The target is a DUF6935 domain-containing protein from unclassified Lachnospiraceae.

Target sequence: MSAYTFDKLPSTVEEFKACPYLDLKDAHNTFAMFIVALEIFVQNQEAGIECINILRGPVPMSPMDVSFLKERLSDKKYLPMVYLNGATPANNYTPSAPLTIVTKEDPAPQYAGGDNFRRVFVKQEGFDNPRYATFRSKGNDWFIYEYSGILMSVKTPAKEDPWS

Starting nanobody, numbered sequentially: QVQLQESGGGSVQAGGSLRLSCVASGSVSGILLMDWYRQAPGKQRELVAGISDSGRTYYGDFVKGRFTISRDNAKNTVYLQMDSLKPEDTAVYYCAALALLSDWELVEYWGHGTQVTVSS

Predicted complex (target, then binder):
Amino acid sequence: MSAYTFDKLPSTVEEFKACPYLDLKDAHNTFAMFIVALEIFVQNQEAGIECINILRGPVPMSPMDVSFLKERLSDKKYLPMVYLNGATPANNYTPSAPLTIVTKEDPAPQYAGGDNFRRVFVKQEGFDNPRYATFRSKGNDWFIYEYSGILMSVKTPAKEDPWS
Amino acid sequence: QVQLQESGGGSVQAGGSLRLSCVASGSVSGILLMDWYRQAPGKQRELVAGISDSGRTYYGDFVKGRFTISRDNAKNTVYLQMDSLKPEDTAVYYCAALALLSDWELVEYWGHGTQVTVSS
């Protein structure tokens, strides 16, 4: 388990690059920074793309990858906040202070796809089953490789739910 | 809970081809890997092919380049393209998934199987 705390999330490419957690030697660090990059993306798509491409390393997003990201996030700008502690459907995904991202170990690392692949897991109140992203190594760095599961739908925030 | 439904089985002459499909539904966000197994009458179930979320594939030794596994993440579907089929490939083919549940329990789910019959 790893925890990443912020007074404020990095909100620009410059702040992202300066973040002390941006150390790709640990896939958990790369995961935490991916959540930050998604929040940057929902505020400024060009800046978010640049940040995500840093985390993708040798394989930047194709036009298809960018289109998928836009599709998943266009009507769910709250989605990155789902991954911060204290964000729940009931409080419209308003995270607790200090802003905290918590990552979990792979419970079955033998199935990650080989020595150059790792998964980083997350569980928050916005979804029932744990989710994960997959990372691929190059040298000592762990780049984000597959993250469609992180972009899946979450429970509807209370202010958008007519039955809440 | 994950439900797996195979399709695409049937009868074919030796040297022919079939394409199996397995569609996952239910709590699919917890799936960690999906595999194809087969079982002929009186034999043990054996791994045919598997594919990870990262797209890494692996095959049983008997496949020898004849089968190709692939995945469509958008449709939660795994495919098995079977070429150069032999009578020895006659079996029930099962889709399997390893899934992580809300309490962090690992559970194996199995489809009902689809019959593949290869006549000489």

All structures and outcomes here are computed predictions, and none has been checked by experiment.

## Leu101 in CDR3

What does valine in place of the binder's Leu101 do? The modelled interface deteriorates. The leucine only grazes the target's Asn129 and Pro130, yet with valine the binder has no reliably predicted position. Such light contacts do not explain the loss, and the starting design remains the reference.

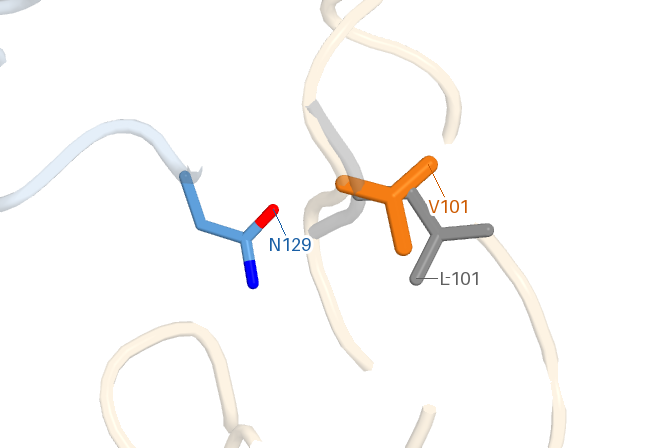
Valine in place of Leu101 near Asn129, with the old side chain gray, the new one orange and target residues blue. Here and below, any dashes link polar atoms that lie close in one sampled model; the discussion ignores those that don't recur across predictions.

## Leu33 in CDR1

How does alanine in place of the binder's Leu33 fare? The modelled interface improves, and this design becomes the reference. Both residues rest against the target's Tyr111, but that tyrosine now also hydrogen-bonds to the binder's Asp35 and meets its Tyr58. Although some CDR3 contacts are lost, removing leucine's branched side chain may let Tyr111 settle better.

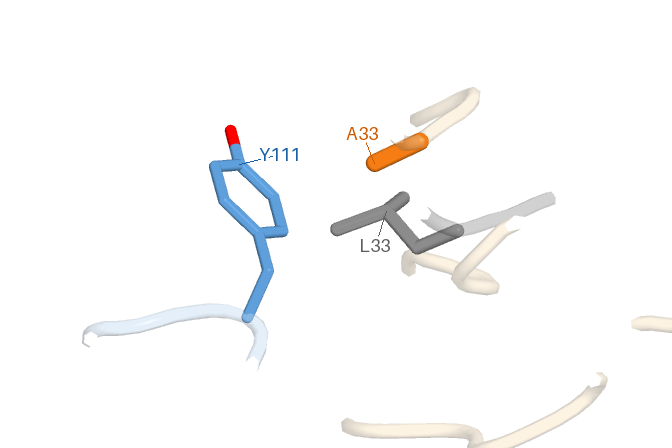
Alanine in place of Leu33, beside the target's Tyr111.

## Leu100 in CDR3

Can methionine serve in place of the binder's Leu100? The modelled interface deteriorates sharply. Leucine lies against the target's Pro107, Phe121 and Pro130, whereas methionine leaves the docking uncertain. Both are hydrophobic, so these rings may favor leucine's more compact shape.

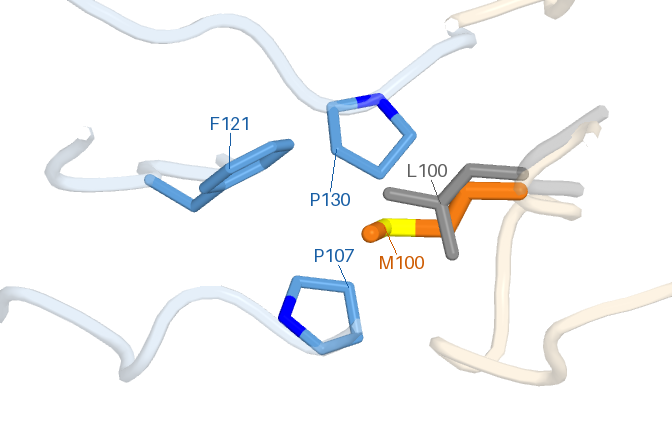
Methionine in place of Leu100, with the target's Pro107, Phe121 and Pro130.

## Asp53 in CDR2

What follows from lysine in place of the binder's Asp53? A severe deterioration of the modelled interface. Aspartate hydrogen-bonds to the target's Tyr132 and sits against it, while lysine yields no dependable complex. Losing a short hydrogen-bond acceptor is a plausible cause.

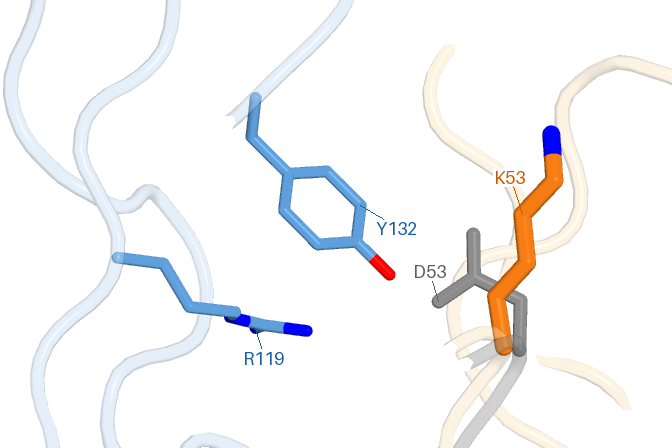
Lysine in place of Asp53, with the target's Arg119 and Tyr132.

## Leu101 again

And glycine in place of the binder's Leu101? The modelled interface deteriorates. Faint contact with the target's Asn129 and Pro130 persists, and the binder's Asp53 gains a salt bridge to the target's Arg119, but its Asp35 loses the hydrogen bond to Tyr111. As valine also falls short, leucine may help by supporting the loop's shape.

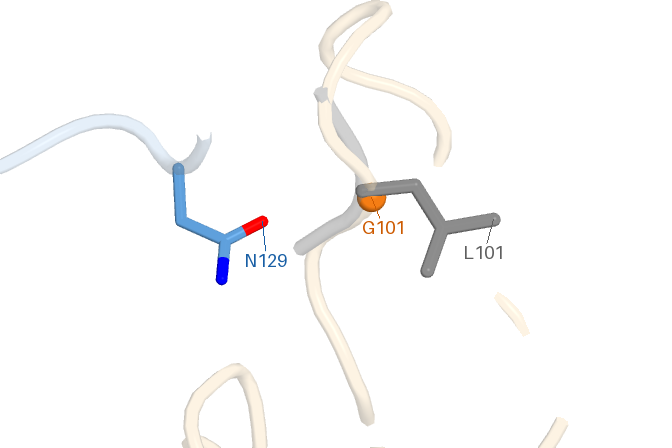
Glycine in place of Leu101, near the target's Asn129.

## Ser29 in CDR1

Does aspartate in place of the binder's Ser29 matter? The modelled interface holds about level, so the reference keeps serine. A hydrogen bond to the target's Asn129 fades to a light touch, and the bond from the binder's Asp35 to Tyr111 disappears. Evidently a lost hydrogen bond need not mean a poorer design.

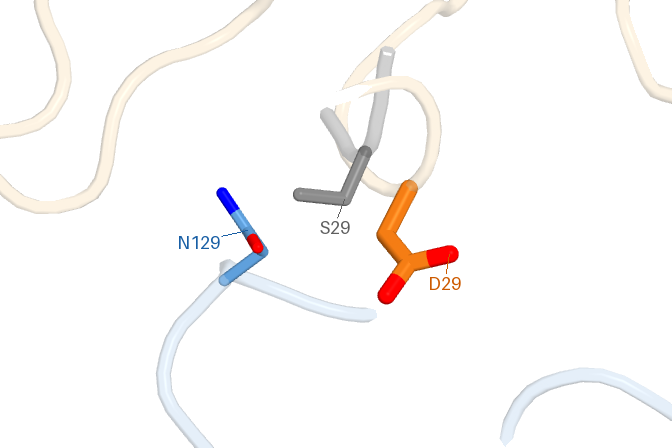
Aspartate in place of Ser29, near the target's Asn129.

## Tyr58 in CDR2

What comes of leucine in place of the binder's Tyr58? The modelled interface improves, and the mutation joins Ala33 in the reference. Leucine keeps the contact with the target's Tyr111, while the binder's Arg56 gains a salt bridge to the target's Glu146. A smaller hydrophobic side chain may fit the tyrosine more comfortably.

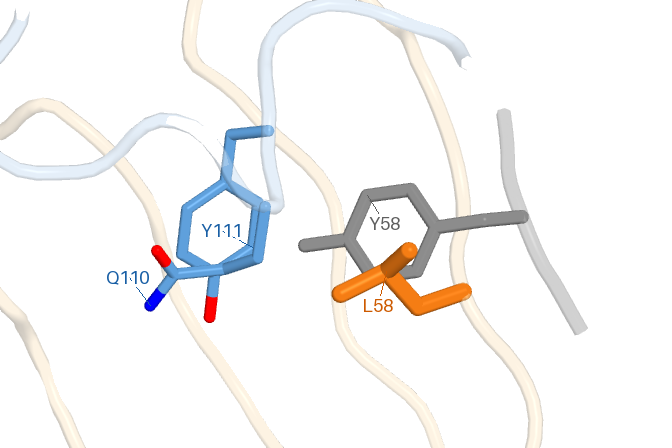
Leucine in place of Tyr58, with the target's Gln110 and Tyr111.

## Leu98 in CDR3

How does isoleucine in place of the binder's Leu98 compare? The modelled interface is essentially unchanged, and leucine stays. Packing against the target's Tyr111 dwindles to a glancing contact, which suggests that this contact contributes little.

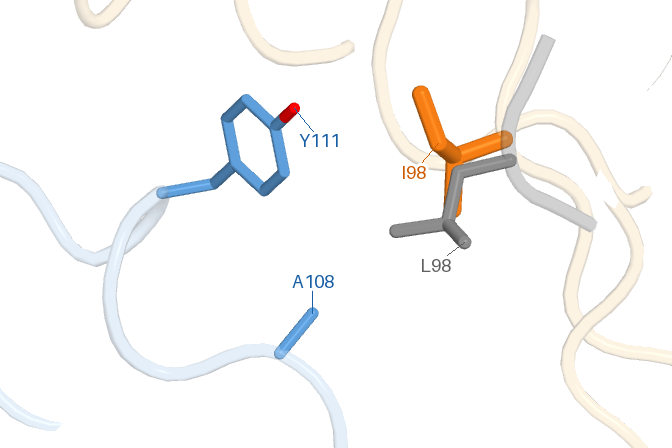
Isoleucine in place of Leu98, with the target's Ala108 and Tyr111.

## Position 33 again

What happens with methionine in place of the binder's Ala33? The modelled interface deteriorates markedly. Methionine still meets the target's Tyr111, but the salt bridge from the binder's Arg56 to Glu146 is gone. A long, flexible chain may unsettle the arrangement around the tyrosine.

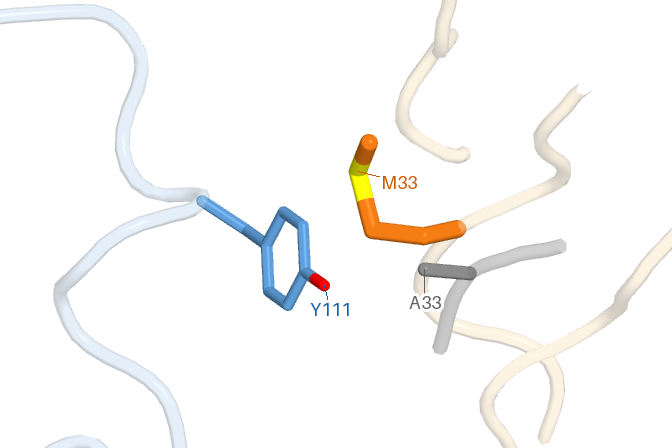
Methionine in place of Ala33, beside the target's Tyr111.

## Leu106 in CDR3

What is the effect of tyrosine in place of the binder's Leu106? The modelled interface improves, and the reference takes up Tyr106. Leucine reaches the target's Pro107, while tyrosine covers both Pro107 and Pro130. Aromatic rings pack well on prolines, a likely source of the gain.

Elsewhere, the binder's Ser29 and Ile51 gain backbone hydrogen bonds with the target's Asn129 and Tyr111, respectively. The salt bridge to Glu146 is lost, so it appears dispensable.

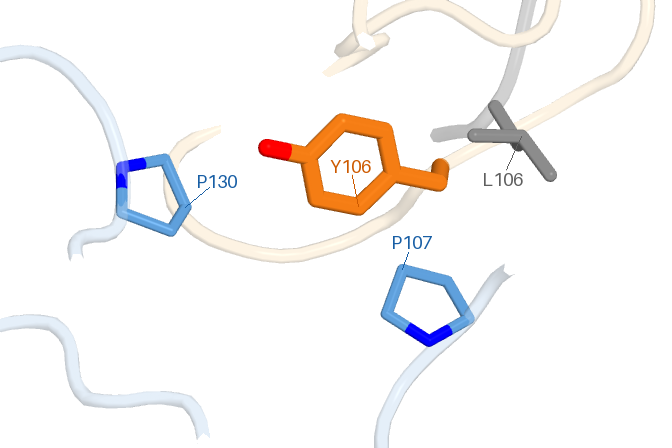
Tyrosine in place of Leu106, with the target's Pro107 and Pro130.

## Position 106 again

How about alanine in place of the binder's Tyr106? The modelled interface deteriorates steeply. Alanine scarcely reaches the target's Pro107 and misses Pro130 altogether. The order of tyrosine, then leucine, then alanine suggests that covering these prolines matters.

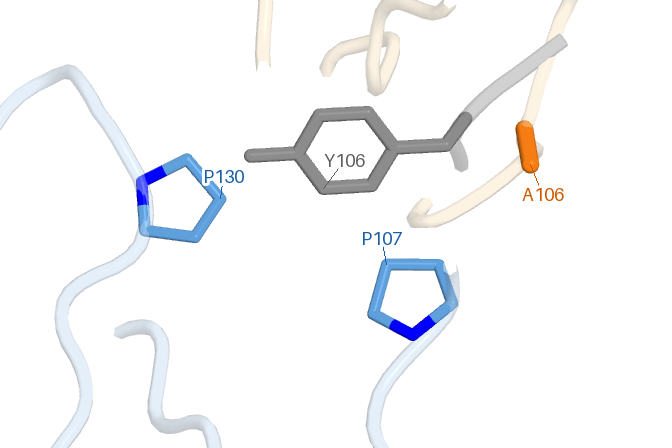
Alanine in place of Tyr106, with the target's Pro107 and Pro130.

## An amide at position 33

Where does glutamine in place of the binder's Ala33 lead? To a large deterioration in the modelled interface. Contact with the target's Tyr111 survives, but the binder's Leu98 loses touch with the target's Ala108. Glutamine is long and flexible like methionine, and may disturb the site similarly.

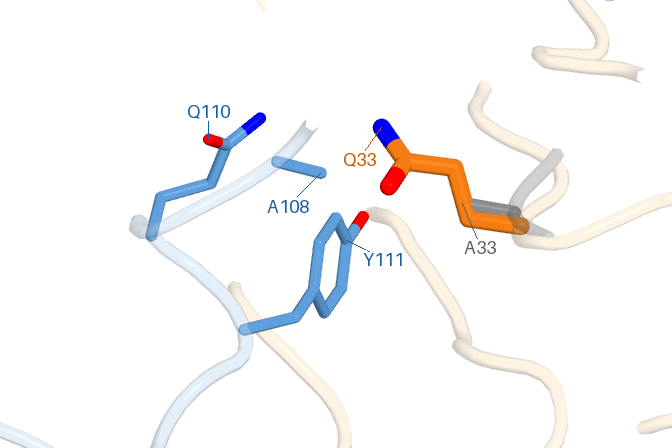
Glutamine in place of Ala33, with the target's Ala108, Gln110 and Tyr111.

## A ring at position 33

What about phenylalanine in place of the binder's Ala33? The modelled interface stays much the same, and alanine is retained. The ring lies against the target's Tyr111 and picks up Ala108, which the binder's Leu98 gives up. Size alone therefore cannot explain this position: a flat, rigid ring may fit where leucine, methionine and glutamine fit poorly.

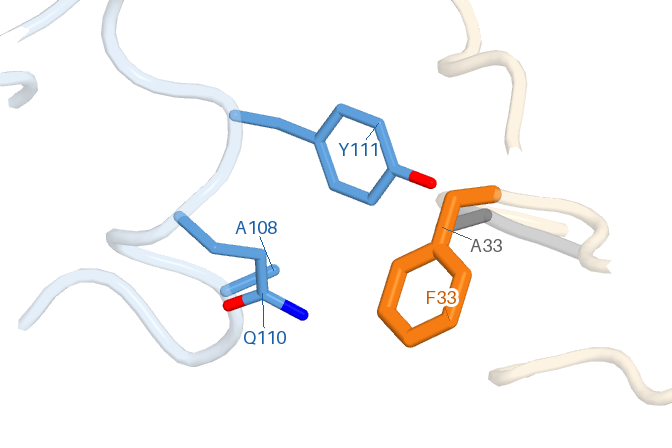
Phenylalanine in place of Ala33, with the target's Ala108, Gln110 and Tyr111.

## Leu32 in CDR1

Can threonine stand in place of the binder's Leu32? The modelled interface deteriorates greatly. Leucine nestles against the target's Pro107 and Phe121, but with threonine no clear binding arrangement is predicted. The shorter, more polar side chain probably cannot cover this hydrophobic patch.

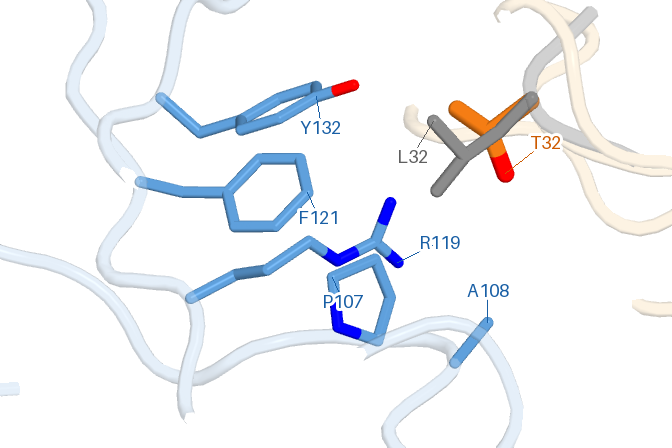
Threonine in place of Leu32, with the target's Pro107, Ala108, Arg119, Phe121 and Tyr132.

## Leu98 again

What does tryptophan in place of the binder's Leu98 bring? Here the modelled interface deteriorates badly. In the reference, leucine packs against the target's Pro107 and Ala108, whereas tryptophan merely brushes Pro107 and Gln110. Since isoleucine is tolerated, the double ring is probably too bulky to seat itself.

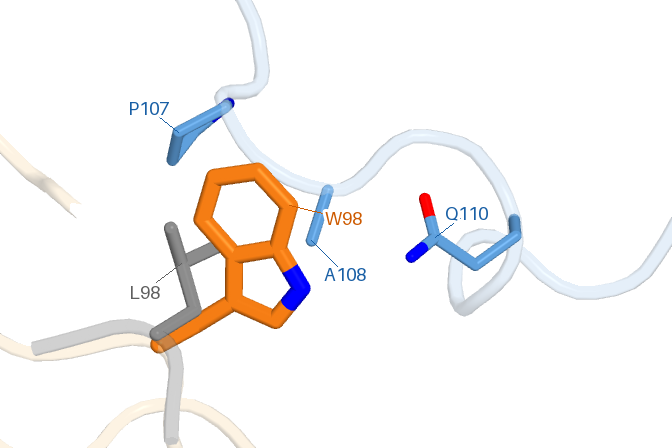
Tryptophan in place of Leu98, with the target's Pro107, Ala108 and Gln110.

## Ser52 in CDR2

How does the design respond to lysine in place of the binder's Ser52? Its modelled interface deteriorates heavily. Serine sits against the target's Tyr111, while the lysine variant cannot be placed with confidence. There may be no room for a long, charged chain.

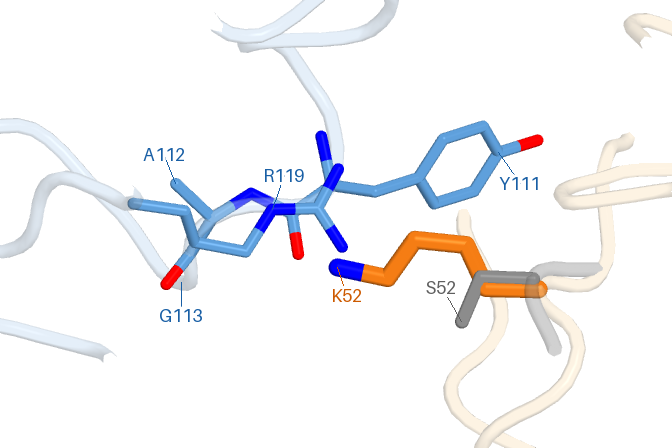
Lysine in place of Ser52, overlaid on the reference pose, with the target's Tyr111, Ala112, Gly113 and Arg119.

## Gly50 in CDR2

What results from alanine in place of the binder's Gly50? The modelled interface deteriorates dramatically. Glycine only skims the target's Tyr111, yet one added methyl group leaves the docking unresolved. That methyl may intrude on space the tyrosine needs.

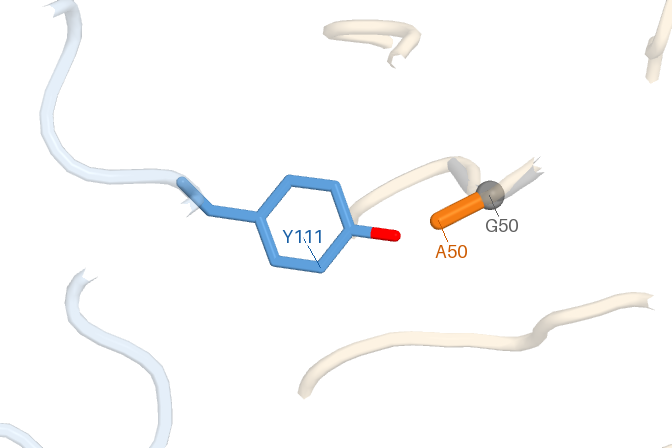
Alanine in place of Gly50, overlaid on the reference pose, with the target's Tyr111.

## Asp53 again

Does leucine in place of the binder's Asp53 change things? The modelled interface deteriorates sharply, with no trustworthy pose. Leucine resembles aspartate in shape but cannot hydrogen-bond to the target's Tyr132. Together with the lysine result, this points to a need for the carboxylate, perhaps also favored by the target's nearby Arg119.

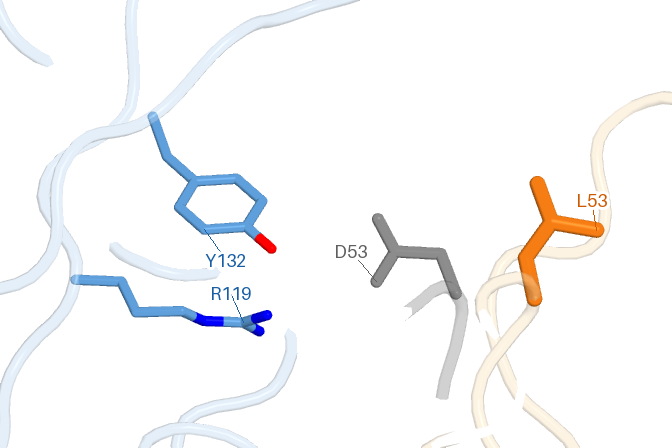
Leucine in place of Asp53, with the target's Arg119 and Tyr132.

## What this target wants

The best design carries alanine in place of Leu33, leucine in place of Tyr58 and tyrosine in place of Leu106. Its modelled interface is confidently predicted and greatly improved over the start.

Final sequence: QVQLQESGGGSVQAGGSLRLSCVASGSVSGILAMDWYRQAPGKQRELVAGISDSGRTLYGDFVKGRFTISRDNAKNTVYLQMDSLKPEDTAVYYCAALALLSDWEYVEYWGHGTQVTVSS

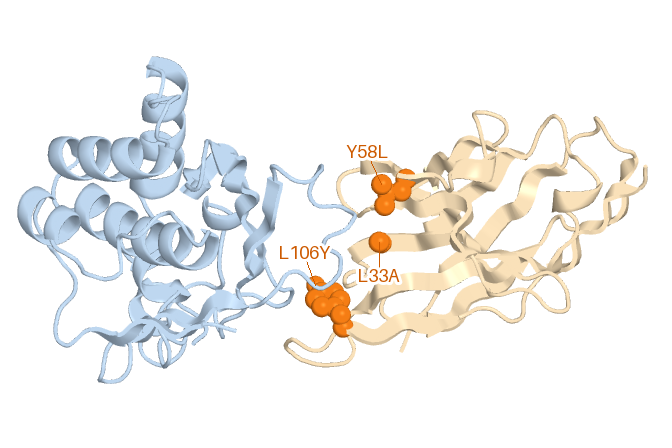
The final complex, with the target pale blue, the binder pale orange and the mutated side chains as orange spheres.

The predictions favor a close but uncrowded fit around the target's Tyr111. On the binder, that means glycine at 50, serine at 52, leucine at 58 and alanine at 33, where phenylalanine does about as well. The binder's Asp35 and Ile51 supply hydrogen bonds to this tyrosine.

Over the target's Pro107, Ala108, Phe121 and Pro130, they favor well-shaped hydrophobic side chains: leucine at binder positions 32 and 100, leucine or isoleucine at 98, and an aromatic tyrosine at 106. The binder's Trp104 also covers this patch, though it is never varied. Its Asp53 is preferred opposite the target's Tyr132, and its Leu101 is worth keeping despite making little contact.

The predictions disfavor long, flexible chains at binder position 33, added bulk at 50, 52 or 98, methionine at 100, smaller side chains at 32, 101 or 106, and loss of the carboxylate at 53.